# Tuning a minibinder against a DNA repair methyltransferase

The starting design, a 66-residue minibinder, lays its first strand along a strand of its target and rests a helix on the neighboring sheet surface. That target is the methylated-DNA/protein-cysteine methyltransferase of Methylotuvimicrobium.

Target sequence: MPFIVHWVSECQGAKNIRILQTPAGKLSVQRCGEVICGIDWLPGGPVMVSSLDNDDKQSFDPVENYWREPNAIVELKLLRRGSPFVQTVQDALLRIPFGTTLTYKDLAKVLDSAPRAVGGACRRNDYPLIVPCHRVVSVTGPGGYSGQTQGESMAVKLQLLAFEASFNQ

Starting design: MRKYNIEEEFQGYEVEAELYVDDETGEPFFRLPNPTIDGEPVSEEEERDFYEELNRYLPVLLRRIQ

Here is the predicted structure of the unmutated complex.
Amino acid sequence: MPFIVHWVSECQGAKNIRILQTPAGKLSVQRCGEVICGIDWLPGGPVMVSSLDNDDKQSFDPVENYWREPNAIVELKLLRRGSPFVQTVQDALLRIPFGTTLTYKDLAKVLDSAPRAVGGACRRNDYPLIVPCHRVVSVTGPGGYSGQTQGESMAVKLQLLAFEASFNQ
Amino acid sequence: MRKYNIEEEFQGYEVEAELYVDDETGEPFFRLPNPTIDGEPVSEEEERDFYEELNRYLPVLLRRIQ
């Protein structure tokens, strides 16, 4: 499933927060005009996924196509943030295809960097899901997610990986 | 004062809220300008449950609001 990310340097317009109910949990998508300026997983976990199957729902956010139409191309505008190193990591993450993973060691080697530095940049990912830091794992397991290795954040990472694996058959 | 429109599917229904943040103090508060479910006004209990949910999200939402 390709998100095509168009980075912009600034955004103007109405500020909106859309809270999406997803199979992996509740997702906050913050926009300034049409530009996504932040994405966060919210507490509470996934309790209902019927909204993705509800034909009566008036509209869906393009981000929800990750689950609804995993093969469709979705173009999104995102606000470019972070240090040059963080931006470099984000660009490398975007090249990891749906249903595949790299280790922190692999990604660090590609970037001529260290796994700890890459891990730090992944923790500072302002756009989880779209910039797929969940596709970076440790050699012995899934690793961390959003700076955590247990709890609701890990449940999200595991569910995203399982979902992607089910489609790559 | 900064204003953020919030749209959420809550208990199967789309609801709207407004988040206001004072520029000088950073004090946040929510408003529910037209709380309806399927065109019907929500009960006082439903409104309270929705506020409780939004307040659980607040620390995360505020990370982006500067």

Binder Asn5 and Glu7 pair with the backbone of target Lys15, Ile17 and Ile19. From the binder's helix, Tyr57, Val60 and Leu61 cover hydrophobic side chains, while Glu53, Arg63 and Arg64 form salt bridges. All structures and effects on binding here are computed predictions, not measurements.

## N5W/E7D/E14F/R64K

What happens when three strand mutations accompany a lysine in the helix? Predicted binding is greatly reduced, and the mutant cannot be placed reliably. Binder Glu7 had paired with target Arg18, and binder Arg64 with target Asp40 and Asp126. Their shorter replacements keep the charges but may lack the reach, although any of the four mutations could be responsible.

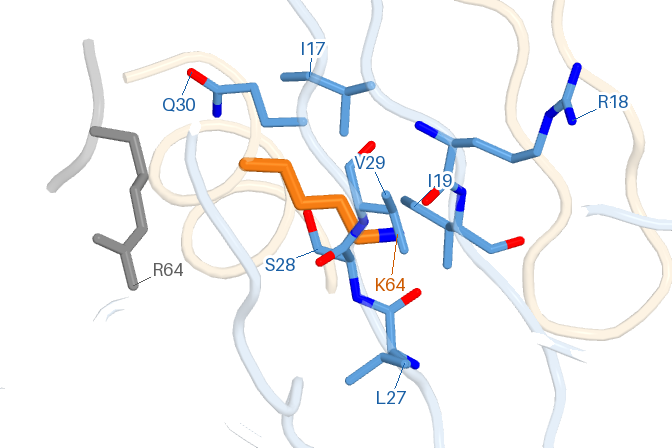
R64K overlaid on the earlier pose near target Ile17, Ser28 and Gln30, with the old side chain gray, the new orange and target residues blue. Throughout, dashed lines are the polar contacts of just the one model drawn; the text counts only contacts that most of the models share.

## E14P/Y57V

How does the design take a second-strand proline and a smaller helix residue? The pair is computed to be favorable and is carried forward. Binder Tyr57 touched target Ile19, Lys26, Leu42 and Pro43; valine keeps only Leu42, and binder Pro14 makes no lasting contact. Binder Glu8 gains a salt bridge to target Lys26, perhaps because removing the ring frees that lysine.

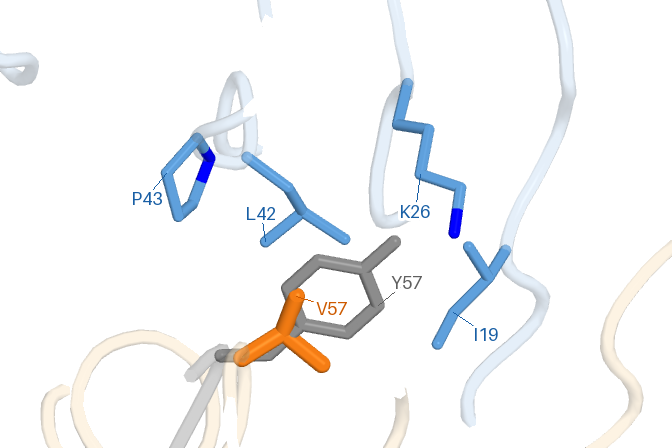
Y57V beside target Ile19, Lys26, Leu42 and Pro43.

## N5Y/E8F/Y13R

Do two aromatics suit the first strand, with arginine in the second? Predicted affinity decreases. Binder Tyr5 keeps the backbone pairing, but Phe8, though still against target Ile19, cannot form the salt bridge to Lys26. Replacing binder Tyr13 also removes packing against target Asp56 and Gln58. Either loss could matter.

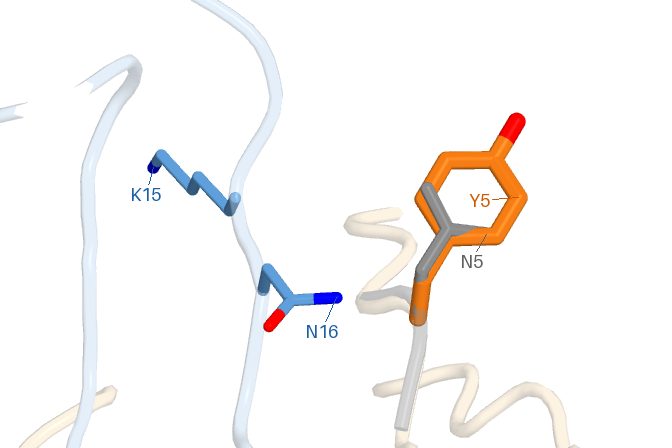
N5Y beside target Lys15 and Asn16.

## I6Y/E8W/Q11S/R63Y

What about rings on both strand and helix, plus a loop serine? The calculation strongly disfavors this mutant and finds no dependable pose. Binder Ile6 had rested on target Ile17, while binder Glu8 and Arg63 paired with target Lys26 and Asp40. Crowding and lost charge pairs are plausible causes.

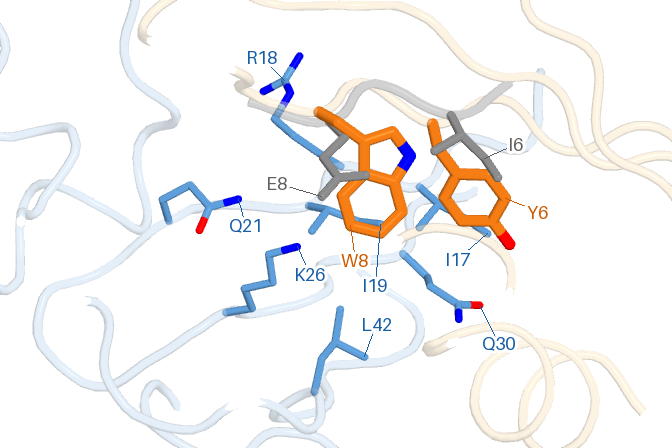
I6Y/E8W overlaid on the earlier pose near target Ile17, Ile19 and Lys26.

## Y4H/E9Y/R56Y/V57A

Where do two strand and two helix mutations lead? They are predicted to diminish binding, and the pose shifts. Binder Tyr4 lay against target Lys15 and Ile17, whereas histidine only grazes Lys15. Binder Tyr9 finds target Arg18 and Ser59, and binder Tyr56 and Ala57 touch the target's Leu42–Gly44 loop. However, backbone pairing with target Lys15 and binder Glu8's salt bridge disappear, suggesting a less well seated strand.

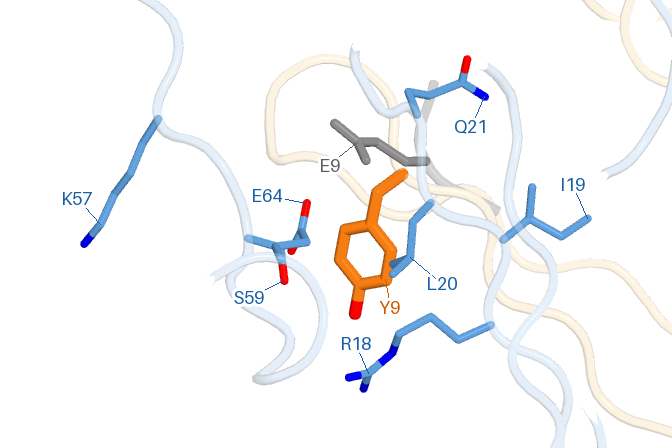
E9Y near target Arg18, Ile19, Lys57 and Ser59.

## N5K/I37V

Does a strand lysine with a trimmed loop residue matter? Predicted binding is reduced. Binder Lys5 keeps the backbone pairing and adds a hydrogen bond to target Asn16, while binder position 37 stays off the interface. Elsewhere, binder Glu9 loses its backbone bond to target Ile19, but other contacts form, leaving no clear explanation.

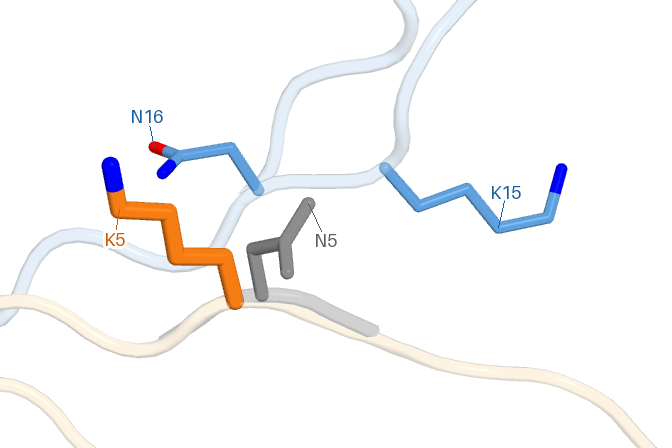
N5K next to target Lys15 and Asn16.

## N5K/I6V/E9V

Suppose that lysine comes with two strand valines instead? Predicted binding is essentially unchanged, so the E14P/Y57V design stays. Binder Val6 touches target Ile17 as isoleucine did. Binder Val9 gives up a salt bridge to target Lys57, but meets Phe60 and no longer puts a negative charge near target Glu64, possibly an even trade.

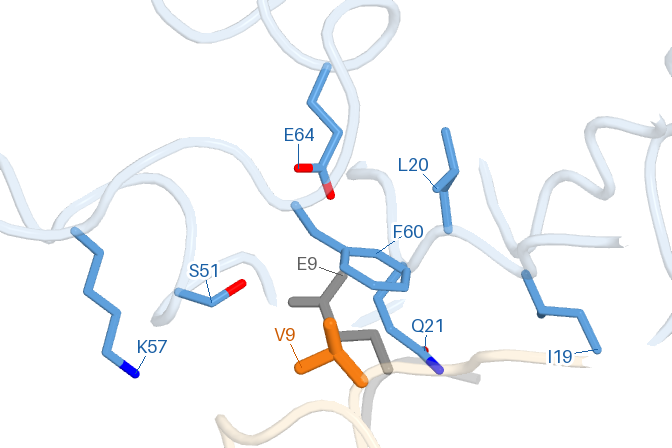
E9V among target Gln21, Lys57, Phe60 and Glu64.

## E7Y/G12N

How do a strand tyrosine and a loop asparagine fare? They are computed to be unfavorable. Binder Tyr7 preserves the backbone pairing and leans on target Asn16, but the salt bridge to Arg18 is gone. That loss may matter more than binder position 12, which only brushes the target either way.

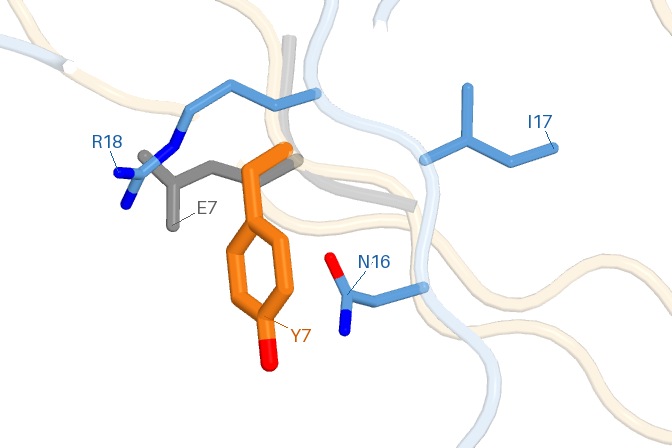
E7Y beside target Asn16, Ile17 and Arg18.

## E7Y/E8I/L61Y

And if that tyrosine is joined by a neighboring isoleucine and a helix tyrosine? Predicted affinity decreases sharply, with no trustworthy placement. The binder loses the glutamates that paired with target Arg18 and Lys26, and a ring replacing its Leu61, near target Gln30, may crowd the helix.

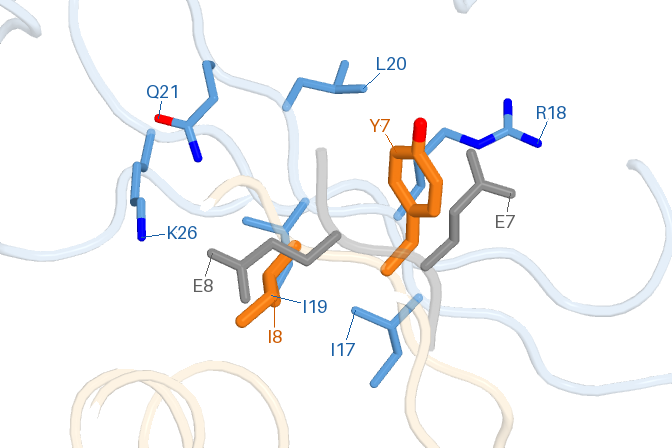
E7Y/E8I overlaid on the earlier pose near target Arg18, Ile19 and Lys26.

## R56A/L61S/R64H

What do three smaller helix side chains do? They are predicted to diminish binding severely, and the binder's position becomes uncertain. Its Arg56 had contacted target Pro43, its Leu61 target Gln30, and its Arg64 target Asp40 and Asp126. Histidine, short and mostly neutral, probably cannot replace those salt bridges, though its effect is not isolated.

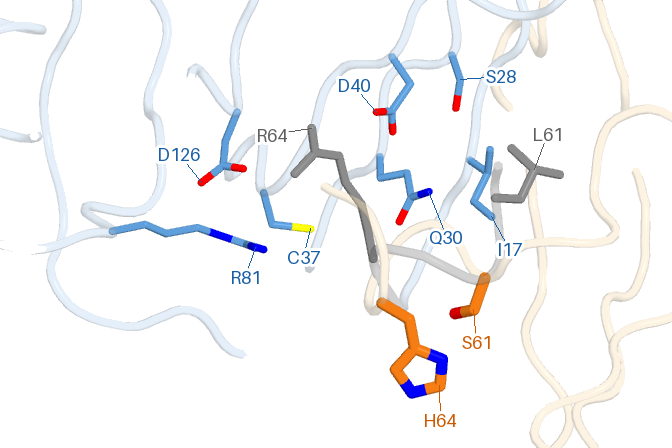
R64H/L61S overlaid on the earlier pose near target Gln30, Asp40 and Asp126.

## N5D/Q11M/E53D

How about aspartates in strand and helix, with a loop methionine? This mutant is computed to be highly unfavorable and has no convincing pose. Shortening binder Glu53 may break its salt bridge to target Lys26. Binder Asn5 and Gln11 had bonded through their backbones, so the earlier contacts say little about their replacements.

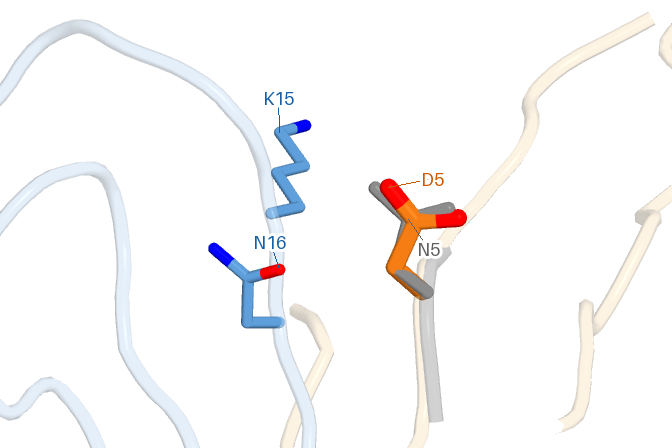
N5D overlaid on the earlier pose near target Lys15 and Asn16.

## I6V/E9V/E46F

What if the two strand valines return with a helix phenylalanine? Predicted binding is improved, making this the best design so far. Binder Val6 retains target Ile17, and binder Val9 again exchanges polar partners for target Phe60. Binder Glu7 adds a hydrogen bond to target Asn16 and packing against Arg18. Since the valines with N5K made no clear difference, E46F or keeping Asn5 may contribute, although binder Phe46 has no stable target contact.

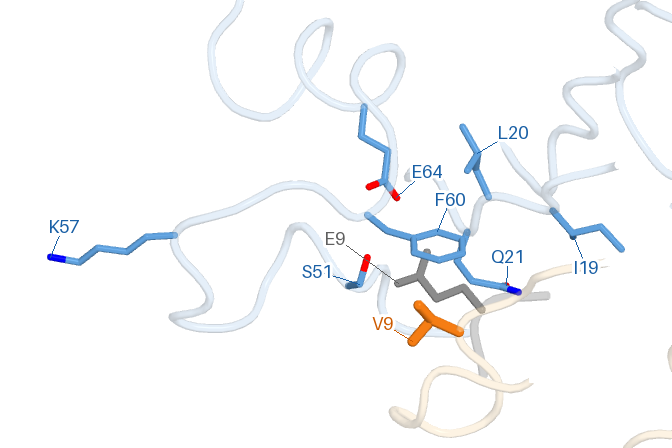
E9V near target Ser51, Lys57 and Phe60.

## Y4Q/R64L

What follows from glutamine on the strand and leucine on the helix? The pair is disfavored by the calculation. Binder Gln4 keeps tyrosine's partners and adds hydrogen bonds to target Lys15 and Gln30. Binder Leu64 still packs against the sheet but loses the salt bridges to target Asp40 and Asp126, suggesting that packing cannot substitute for charge here.

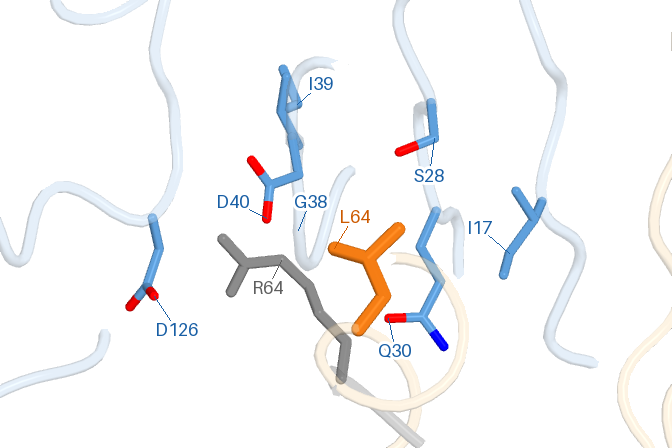
R64L among target Ile17, Gly38, Asp40 and Asp126.

## Y4M/L54I/V60Y

How does the interface respond to three largely hydrophobic swaps? Predicted affinity decreases. Binder Met4 and Ile54 make much the same contacts as their predecessors. Binder Tyr60 keeps target Leu42 and Pro43 but loses valine's contact with Asp40, so a compact residue may fit better.

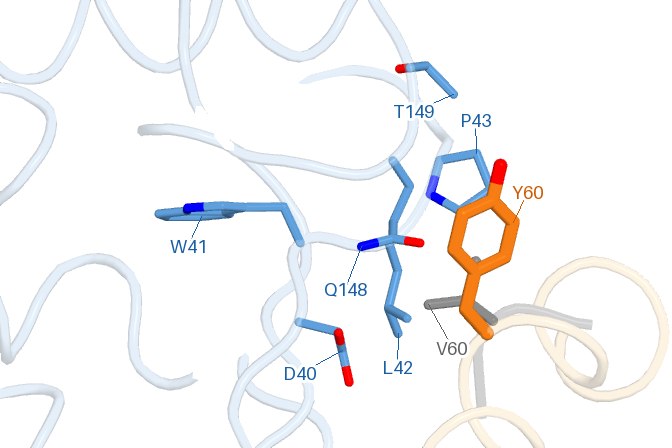
V60Y beside target Asp40, Leu42 and Pro43.

## N5K/P35L/I37V/Y51R

What happens when N5K/I37V returns with further loop and helix mutations? The set is predicted to boost binding and is kept. Binder Lys5 makes the same backbone bonds to target Lys15, Asn16 and Ile17 as asparagine, and the other three residues make no persistent target contact. The contacts do not explain the gain; an effect on the binder's own fold is possible.

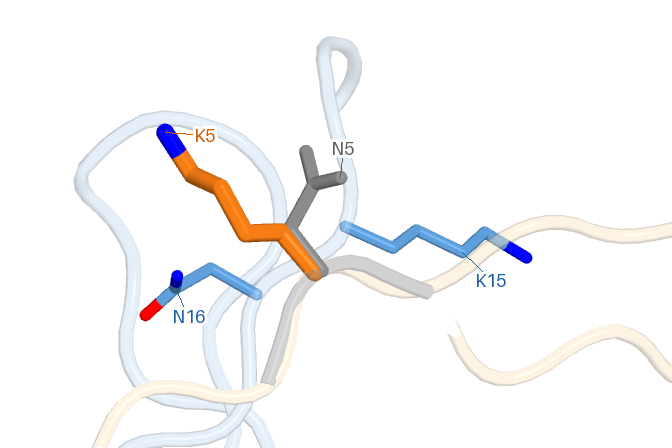
N5K alongside target Lys15 and Asn16.

## K5N/V6I/V57F

Does restoring two strand residues and adding a helix ring change anything? Predicted binding stays about level, and the mutations are not adopted. Binder positions 5 and 6 keep their contacts. Binder Phe57 reaches beyond target Leu42 to Ile19, Lys26 and Pro43, showing that more contact need not raise predicted affinity.

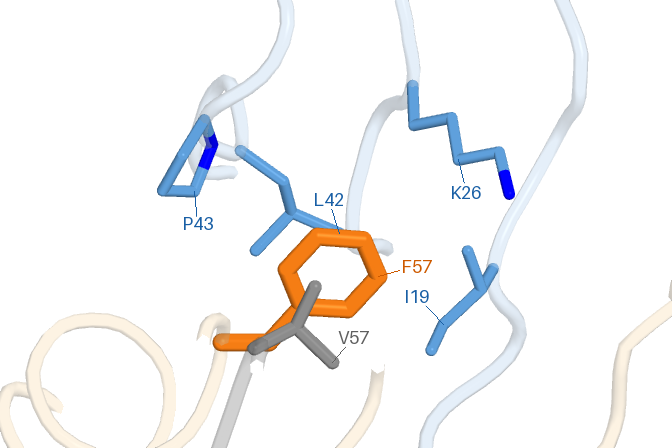
V57F beside target Ile19, Lys26, Leu42 and Pro43.

## The resulting design and the target's preferences

The best design overall carries N5K/I6V/E9V/E14P/P35L/I37V/E46F/Y51R/Y57V. Its interface is confidently modelled, and predicted binding is greatly improved over the start.

Final design: MRKYKVEEVFQGYPVEAELYVDDETGEPFFRLPNLTVDGEPVSEEFERDFREELNRVLPVLLRRIQ

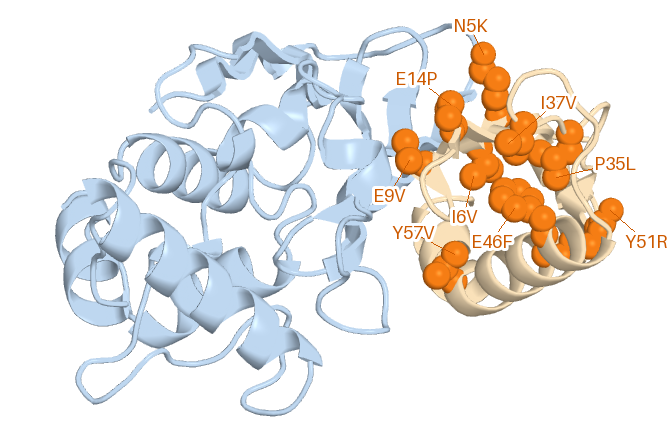
The final complex, with the target pale blue, the binder pale orange and side chains that differ from the start as orange spheres.

The predictions favor a binder strand that pairs with the backbone of target Lys15, Ile17 and Ile19. Along it, binder Tyr4 and a valine or isoleucine at position 6 cover target Ile17, binder Glu7 and Glu8 meet target Arg18 and Lys26, and binder Val9 touches target Phe60.

On the helix, they favor binder Glu53 facing target Lys26, aliphatic residues at binder positions 60 and 61, and arginines at 63 and 64 for target Asp40, the latter also reaching Asp126. Binder position 57 accepts valine or phenylalanine.

Mutants that shorten or neutralize these strand glutamates or charged helix residues are consistently disfavored, as are those with tyrosine at binder position 6, 60 or 61. Because the mutations came in groups, each single-position preference remains an inference.